The target is the transcriptional regulator MraZ from the Microgenomates group. Its site spans helices, strands and loops, mixing hydrophobic patches with charged side chains and exposed backbone.

Target sequence: MYLGTYYHTVEEKGRISLPVKFRAQLGKKPIMTRGLDGCLFIFSQAEWMDFSQGIEETTITKKTHRDFARLMANEATELEIDAQGRALVPEHLRALAKLSKNVVFAGSVNRVELWDRAMYHEYAEGLEKKAEDIAESIELPARKVGADDKRT

The starting binder is a helical miniprotein of 94 residues: DEDALTEEEIRLFMKYERAFNYLFKRFVLGEDFGDLDDDEARARAIRNFRRLQGLEGYSDAEVYAAMVAYYRRMRREFLRFFRRVIEERRRRAQ

Predicted complex (target, then binder):
Amino acid sequence: MYLGTYYHTVEEKGRISLPVKFRAQLGKKPIMTRGLDGCLFIFSQAEWMDFSQGIEETTITKKTHRDFARLMANEATELEIDAQGRALVPEHLRALAKLSKNVVFAGSVNRVELWDRAMYHEYAEGLEKKAEDIAESIELPARKVGADDKRT
Amino acid sequence: DEDALTEEEIRLFMKYERAFNYLFKRFVLGEDFGDLDDDEARARAIRNFRRLQGLEGYSDAEVYAAMVAYYRRMRREFLRFFRRVIEERRRRAQ
Repeated sequence: MYLGTYYHTVEEKGRISLPVKFRAQLGKKPIMTRGLDGCLFIFSQAEWMDFSQGIEETTITKKTHRDFARLMANEATELEIDAQGRALVPEHLRALAKLSKNVVFAGSVNRVELWDRAMYHEYAEGLEKKAEDIAESIELPARKVGADDKRT
Repeated sequence: DEDALTEEEIRLFMKYERAFNYLFKRFVLGEDFGDLDDDEARARAIRNFRRLQGLEGYSDAEVYAAMVAYYRRMRREFLRFFRRVIEERRRRAQ
């Protein structure tokens, strides 16, 4: 699981040090792709496969799984990690995420998210304000994970 | 064709999955989304999950494995829930 929030900077030539806490689980050749709401997603090879398979397990046919993978894979890049634990983030992905000097790696359980620092705080503040409404809309996590512990 | 998710539905899935991951971290693992660099996030999550699930007799490695298994189970339920969301939205669009 990827847990916690880590503040880093963009170094020379677009290199960004990966959080030490995430490196073992990400492995040697993690996959970076476009996320939503202006972030980038980072997966291990295994997590990328599980993410795609998770879509297939819903209402989604093999065609839908293929179409989702195509949407994400068109911008996917295998990251090369140097001896110092730095990855070169391609310029087009940095531009897409509007990365400035200050960035945030956020653990999102089954993936890592890379954000521009200002954009992350704006997003996270918005999400925090809506947390109870989102829980009610989904129902499943709030009912099963003990927003009320009486039944677990 | 009709079985495929539209681009809008794929974006909706990713929005719902992100919210699910957020709720799991916040309410199951007790993670705080503070602004601080948080080297203790995993240790705190293990401590909280051990307490909430009654796993006091287990090692950190065993508790962590239970956390992973719990997440995978809940994610399957989330995927079933999302399937219902898509079915309902498609029905209303008729």

All structures here are predicted, and every outcome is computed from their interfaces rather than measured. Mutations are always in the binder, and each design is compared with the parent, the best design so far.

What does N21→A do in the binder's first helix? It is expected to reduce affinity. N21 hydrogen-bonds to target N110 and the backbone of target S108 while resting against target V109. Alanine makes neither bond and only grazes this loop, which probably explains the loss.

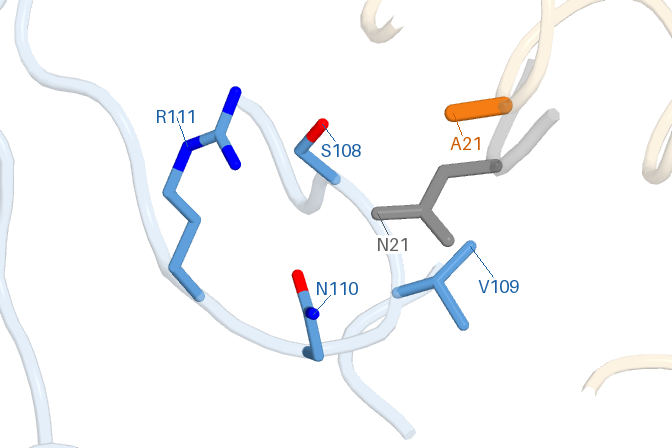
N21→A beside target S108, V109, N110 and R111, with the old side chain gray, the new one orange and target residues blue. Each close-up shows one of several predicted models, with close polar atoms joined by dashes; a bond that most other predictions lack is treated as absent in the text.

How does V68→I fare in the third helix? It ranks about level with the parent and is not kept. Both side chains lie against target M1, so the extra carbon seems to add little.

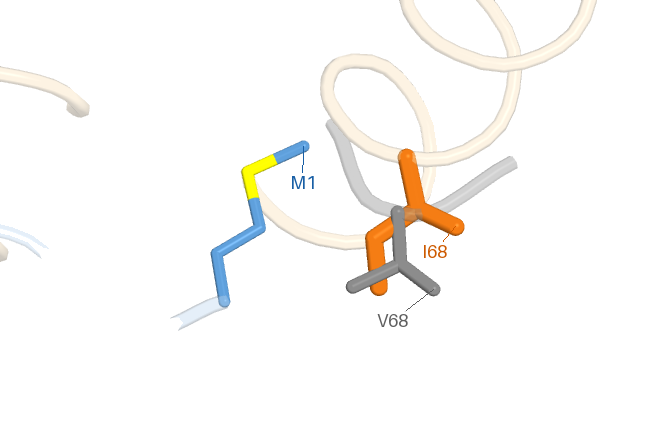
V68→I beside target M1.

What follows from pairing I10→M in the first helix with R75→Y in the third? Predicted affinity is essentially unchanged, and the parent stays. Position 10 trades target F68 for target D67 and L71, while Y75 packs against and hydrogen-bonds to target H65, where arginine has only marginal contacts. The mutations may each be neutral or may offset one another.

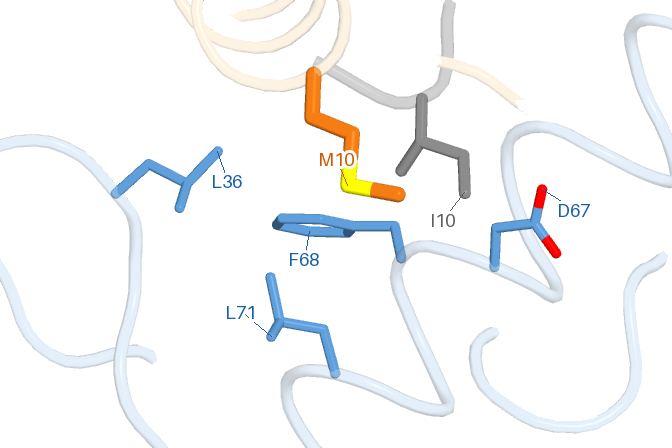
I10→M among target L36, D67, F68 and L71.

What about Y22→K in the first helix with D38→R in the second? The pair brings a large predicted loss. In the parent, Y22 lies against target L127 and A131 and hydrogen-bonds to target E128, while D38 makes backbone hydrogen bonds with target T5 and Y6. The variant cannot be placed reliably on the target. Losing the aromatic packing is a plausible cause, but neither mutation is tested alone.

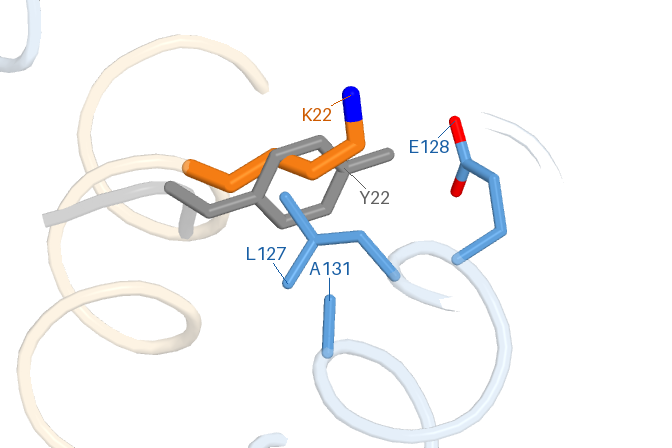
Y22→K near target L127, E128 and A131.

Where does a design with A45→K in the second helix and E77→M in the third rank? Far lower, with no dependable binding arrangement. The parent's A45 just brushes target L3, and E77 has no lasting target contact, so the contacts do not explain a loss this large.

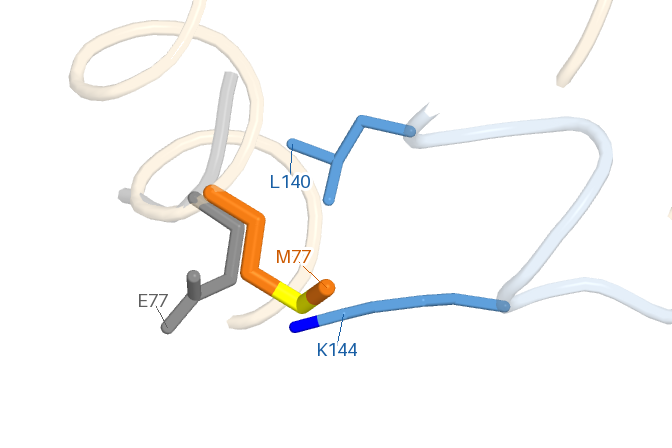
E77→M overlaid on the parent's pose, near target L140 and K144.

Does K25→Y in the first helix change anything? It gives a predicted loss. K25 lies along target L3 and V109 and hydrogen-bonds to the backbone of target G107. Tyrosine keeps all of these and adds a bond to the backbone of target Y2, leaving the result unexplained by contacts. Lysine's charge or flexibility may matter.

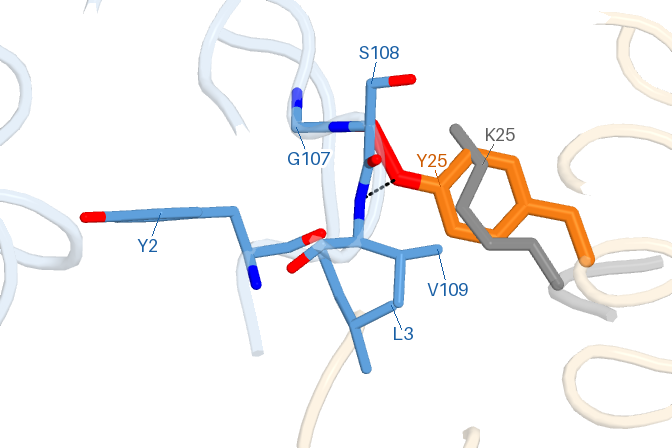
K25→Y with target Y2, L3, G107, S108 and V109.

What is the effect of R26→S, one residue along? It is expected to enhance affinity, and this design becomes the parent. Arginine's salt bridge to target E128 disappears, as does binder Y22's hydrogen bond to that residue, and serine makes no persistent contact. Elsewhere, binder E7 reaches target L71, and binder M14 shifts from target F68 to F51. The small side chain may let the helix settle better, outweighing a salt bridge that could be worth little if exposed to water.

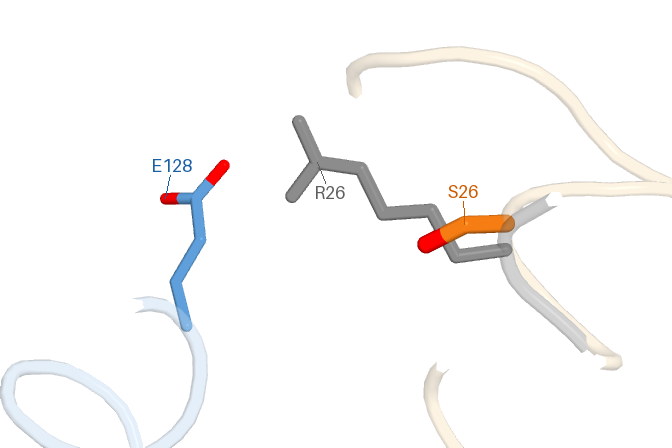
R26→S beside target E128.

How does the design respond to E17→K in the first helix? It ranks far lower, and no convincing complex is predicted. E17 packs against target F51 and forms a salt bridge with target R111. Lysine would put a positive charge beside that arginine, probably turning attraction into repulsion.

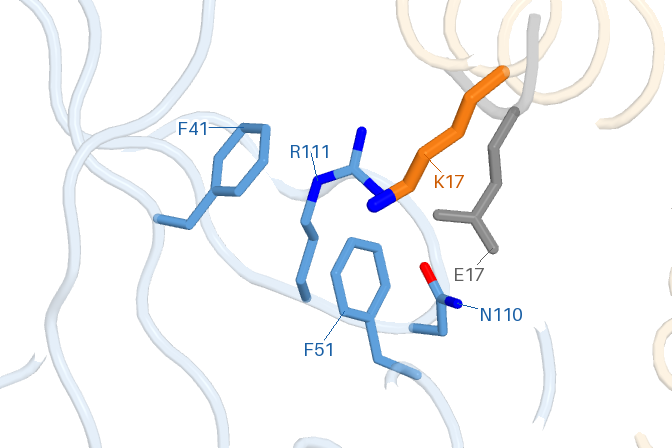
E17→K overlaid on the parent's pose, with target F41, F51, N110 and R111.

What happens with A45→L in the second helix? The mutation is expected to reduce affinity. Leucine packs against target L3, which alanine hardly reaches, and some contacts appear elsewhere, but binder E17, A19 and L23 lose their packing with target F51, I134 and A131, respectively. Extra bulk here may displace the first helix, an idea also compatible with the design containing A45→K.

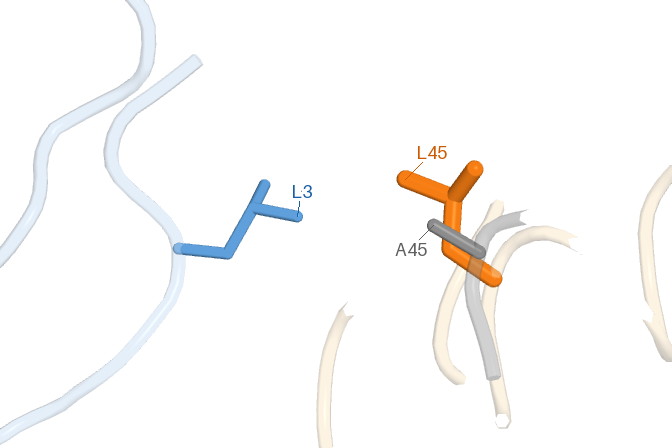
A45→L beside target L3.

How do E17→L and F24→Y fare together in the first helix? They give a large predicted loss, leaving the binder without a trustworthy placement. Leucine cannot replace E17's salt bridge to target R111, and tyrosine adds a hydroxyl where F24 meets hydrophobic target M1 and V109. Loss of the acid would fit both substitutions at position 17, although F24→Y may contribute.

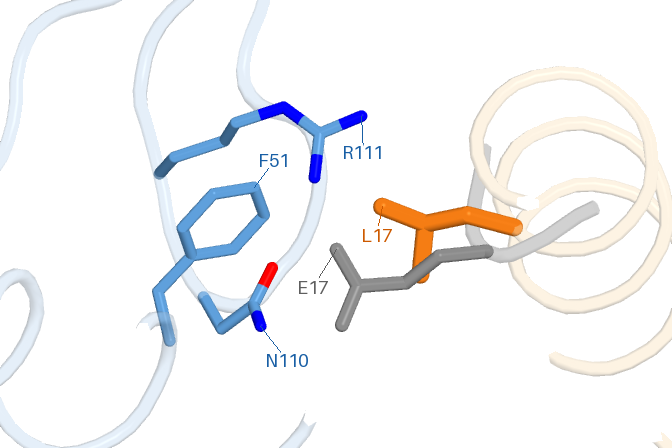
E17→L overlaid on the parent's pose, with target F51, N110 and R111.

What comes of D39→G in the second helix with L79→P in the third? The design ranks far lower, and its bound arrangement is uncertain. In the parent, D39 forms a salt bridge with target K21, and L79 sits against target G54 and T58. Glycine removes the charge, and both glycine and proline tend to destabilize helices, so damage to the fold is plausible. Their effects cannot be separated.

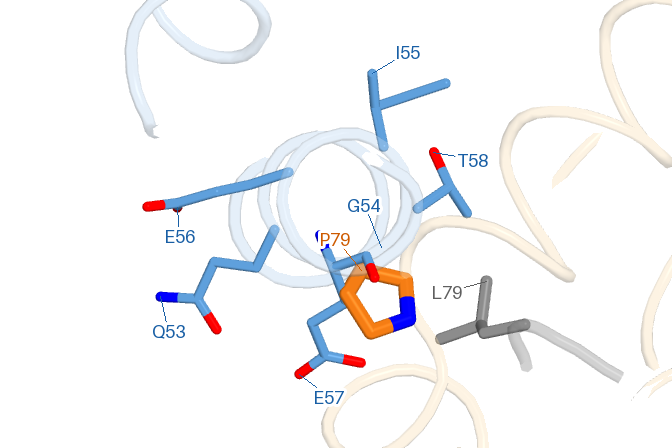
L79→P overlaid on the parent's pose, along target Q53 to T58.

And G34→H, in the loop after the first helix, with L79→I? This is a predicted gain, and both mutations pass into the parent. H34 retains glycine's backbone hydrogen bond to target T5, while I79 stays on target G54 and exchanges target T58 for E57. Binder I10 also gains packing with target I55, and binder Y71 a hydrogen bond to target N110. The binder may seat more snugly, though neither mutation can take sole credit.

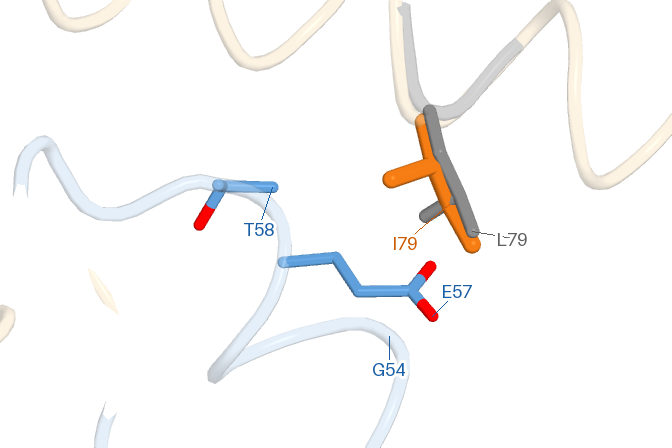
L79→I beside target G54, E57 and T58.

Where do R18→Q in the first helix and F81→A in the third leave the design? It ranks higher and becomes the parent. R18 forms salt bridges with target D37 and E113 but sits close to the positive target R111. Glutamine keeps the packing against target L36 and Y123 and hydrogen-bonds to target E113 and Y123, perhaps satisfying this mixed pocket without repulsion. A81 gives up target S137 but still meets target I138, which binder Y16 now contacts too. The gain belongs to the pair.

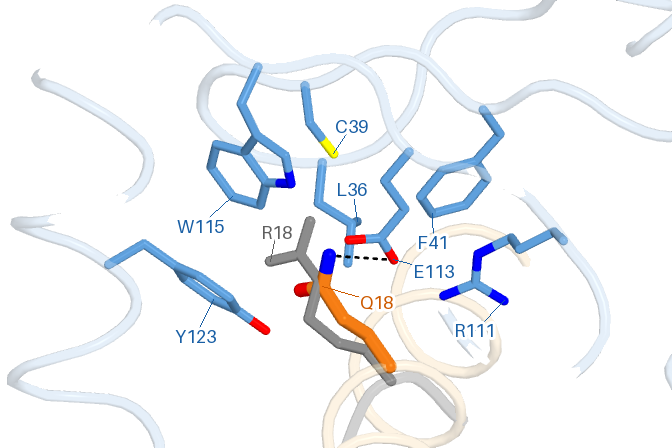
R18→Q among target L36, R111, E113, Y123 and their neighbours.

What does E2→D do near the binder's amino terminus? Predicted affinity holds steady, and the mutation is not kept. Neither acid has a sustained target contact, so shortening the side chain probably has little to disturb.

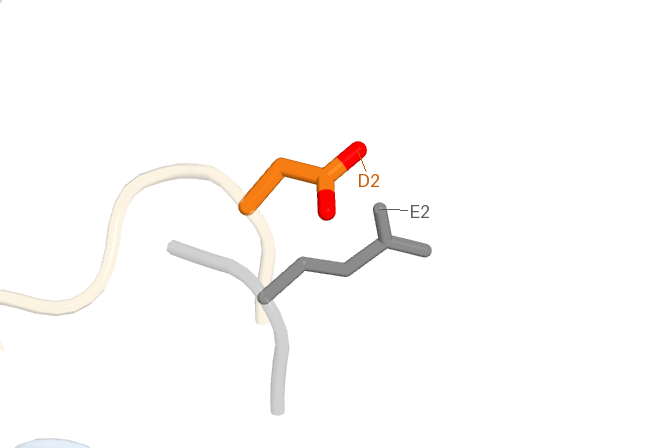
E2→D, with no target residue near enough to draw.

What if E2→D comes with L23→Y in the first helix? The design ranks about the same, so the parent stands. D2 again makes no regular contact. L23 touches target A131, whereas tyrosine reaches target A135 and R143 and hydrogen-bonds to the backbone of target P141. These new contacts apparently only make up for what is given up.

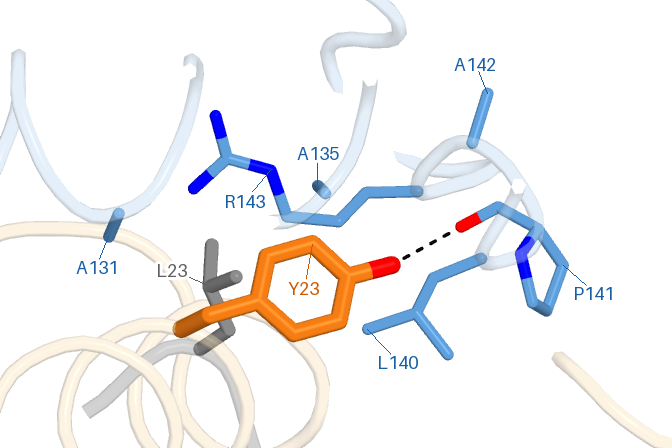
L23→Y near target A131, A135, P141 and R143.

The best design overall carries R18→Q, R26→S, G34→H, L79→I and F81→A. It ranks far higher than the start, and its interface is predicted with confidence.

Final sequence: DEDALTEEEIRLFMKYEQAFNYLFKSFVLGEDFHDLDDDEARARAIRNFRRLQGLEGYSDAEVYAAMVAYYRRMRREFIRAFRRVIEERRRRAQ

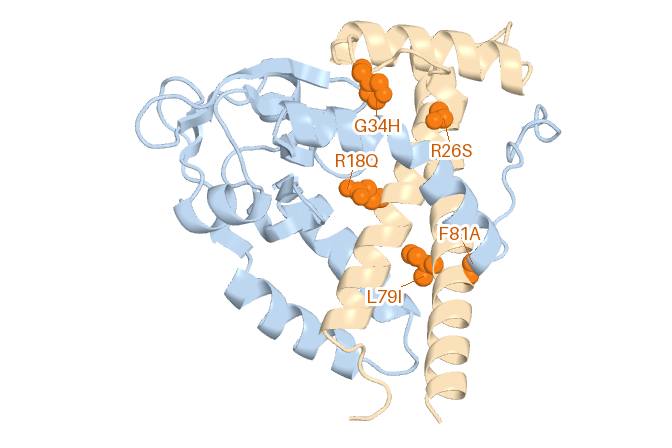
The final complex, with the target pale blue, the binder pale orange and side chains that differ from the start as orange spheres.

For this target, the predictions favor an interface built around the binder's first helix. Hydrophobic I10, F13 and M14 cover the patch containing target F51, I55 and F68. Single mutations support an acid at position 17 facing target R111, asparagine at 21 for the target's S108 to N110 loop, and lysine over tyrosine at 25. They also favor serine over arginine at 26 and alanine over leucine at 45.

Paired mutations suggest, less certainly, a neutral hydrogen-bonding residue at binder position 18 with alanine at 81, histidine at 34 with isoleucine at 79, and an aromatic ring at 22. Binder D38 and D39 supply further anchors near target Y6 and K21. The predictions argue against reversing the charge at 17, adding bulk at 45 or, probably, putting helix breakers into the contacting helices. Extra contacts alone are no assurance of higher predicted affinity.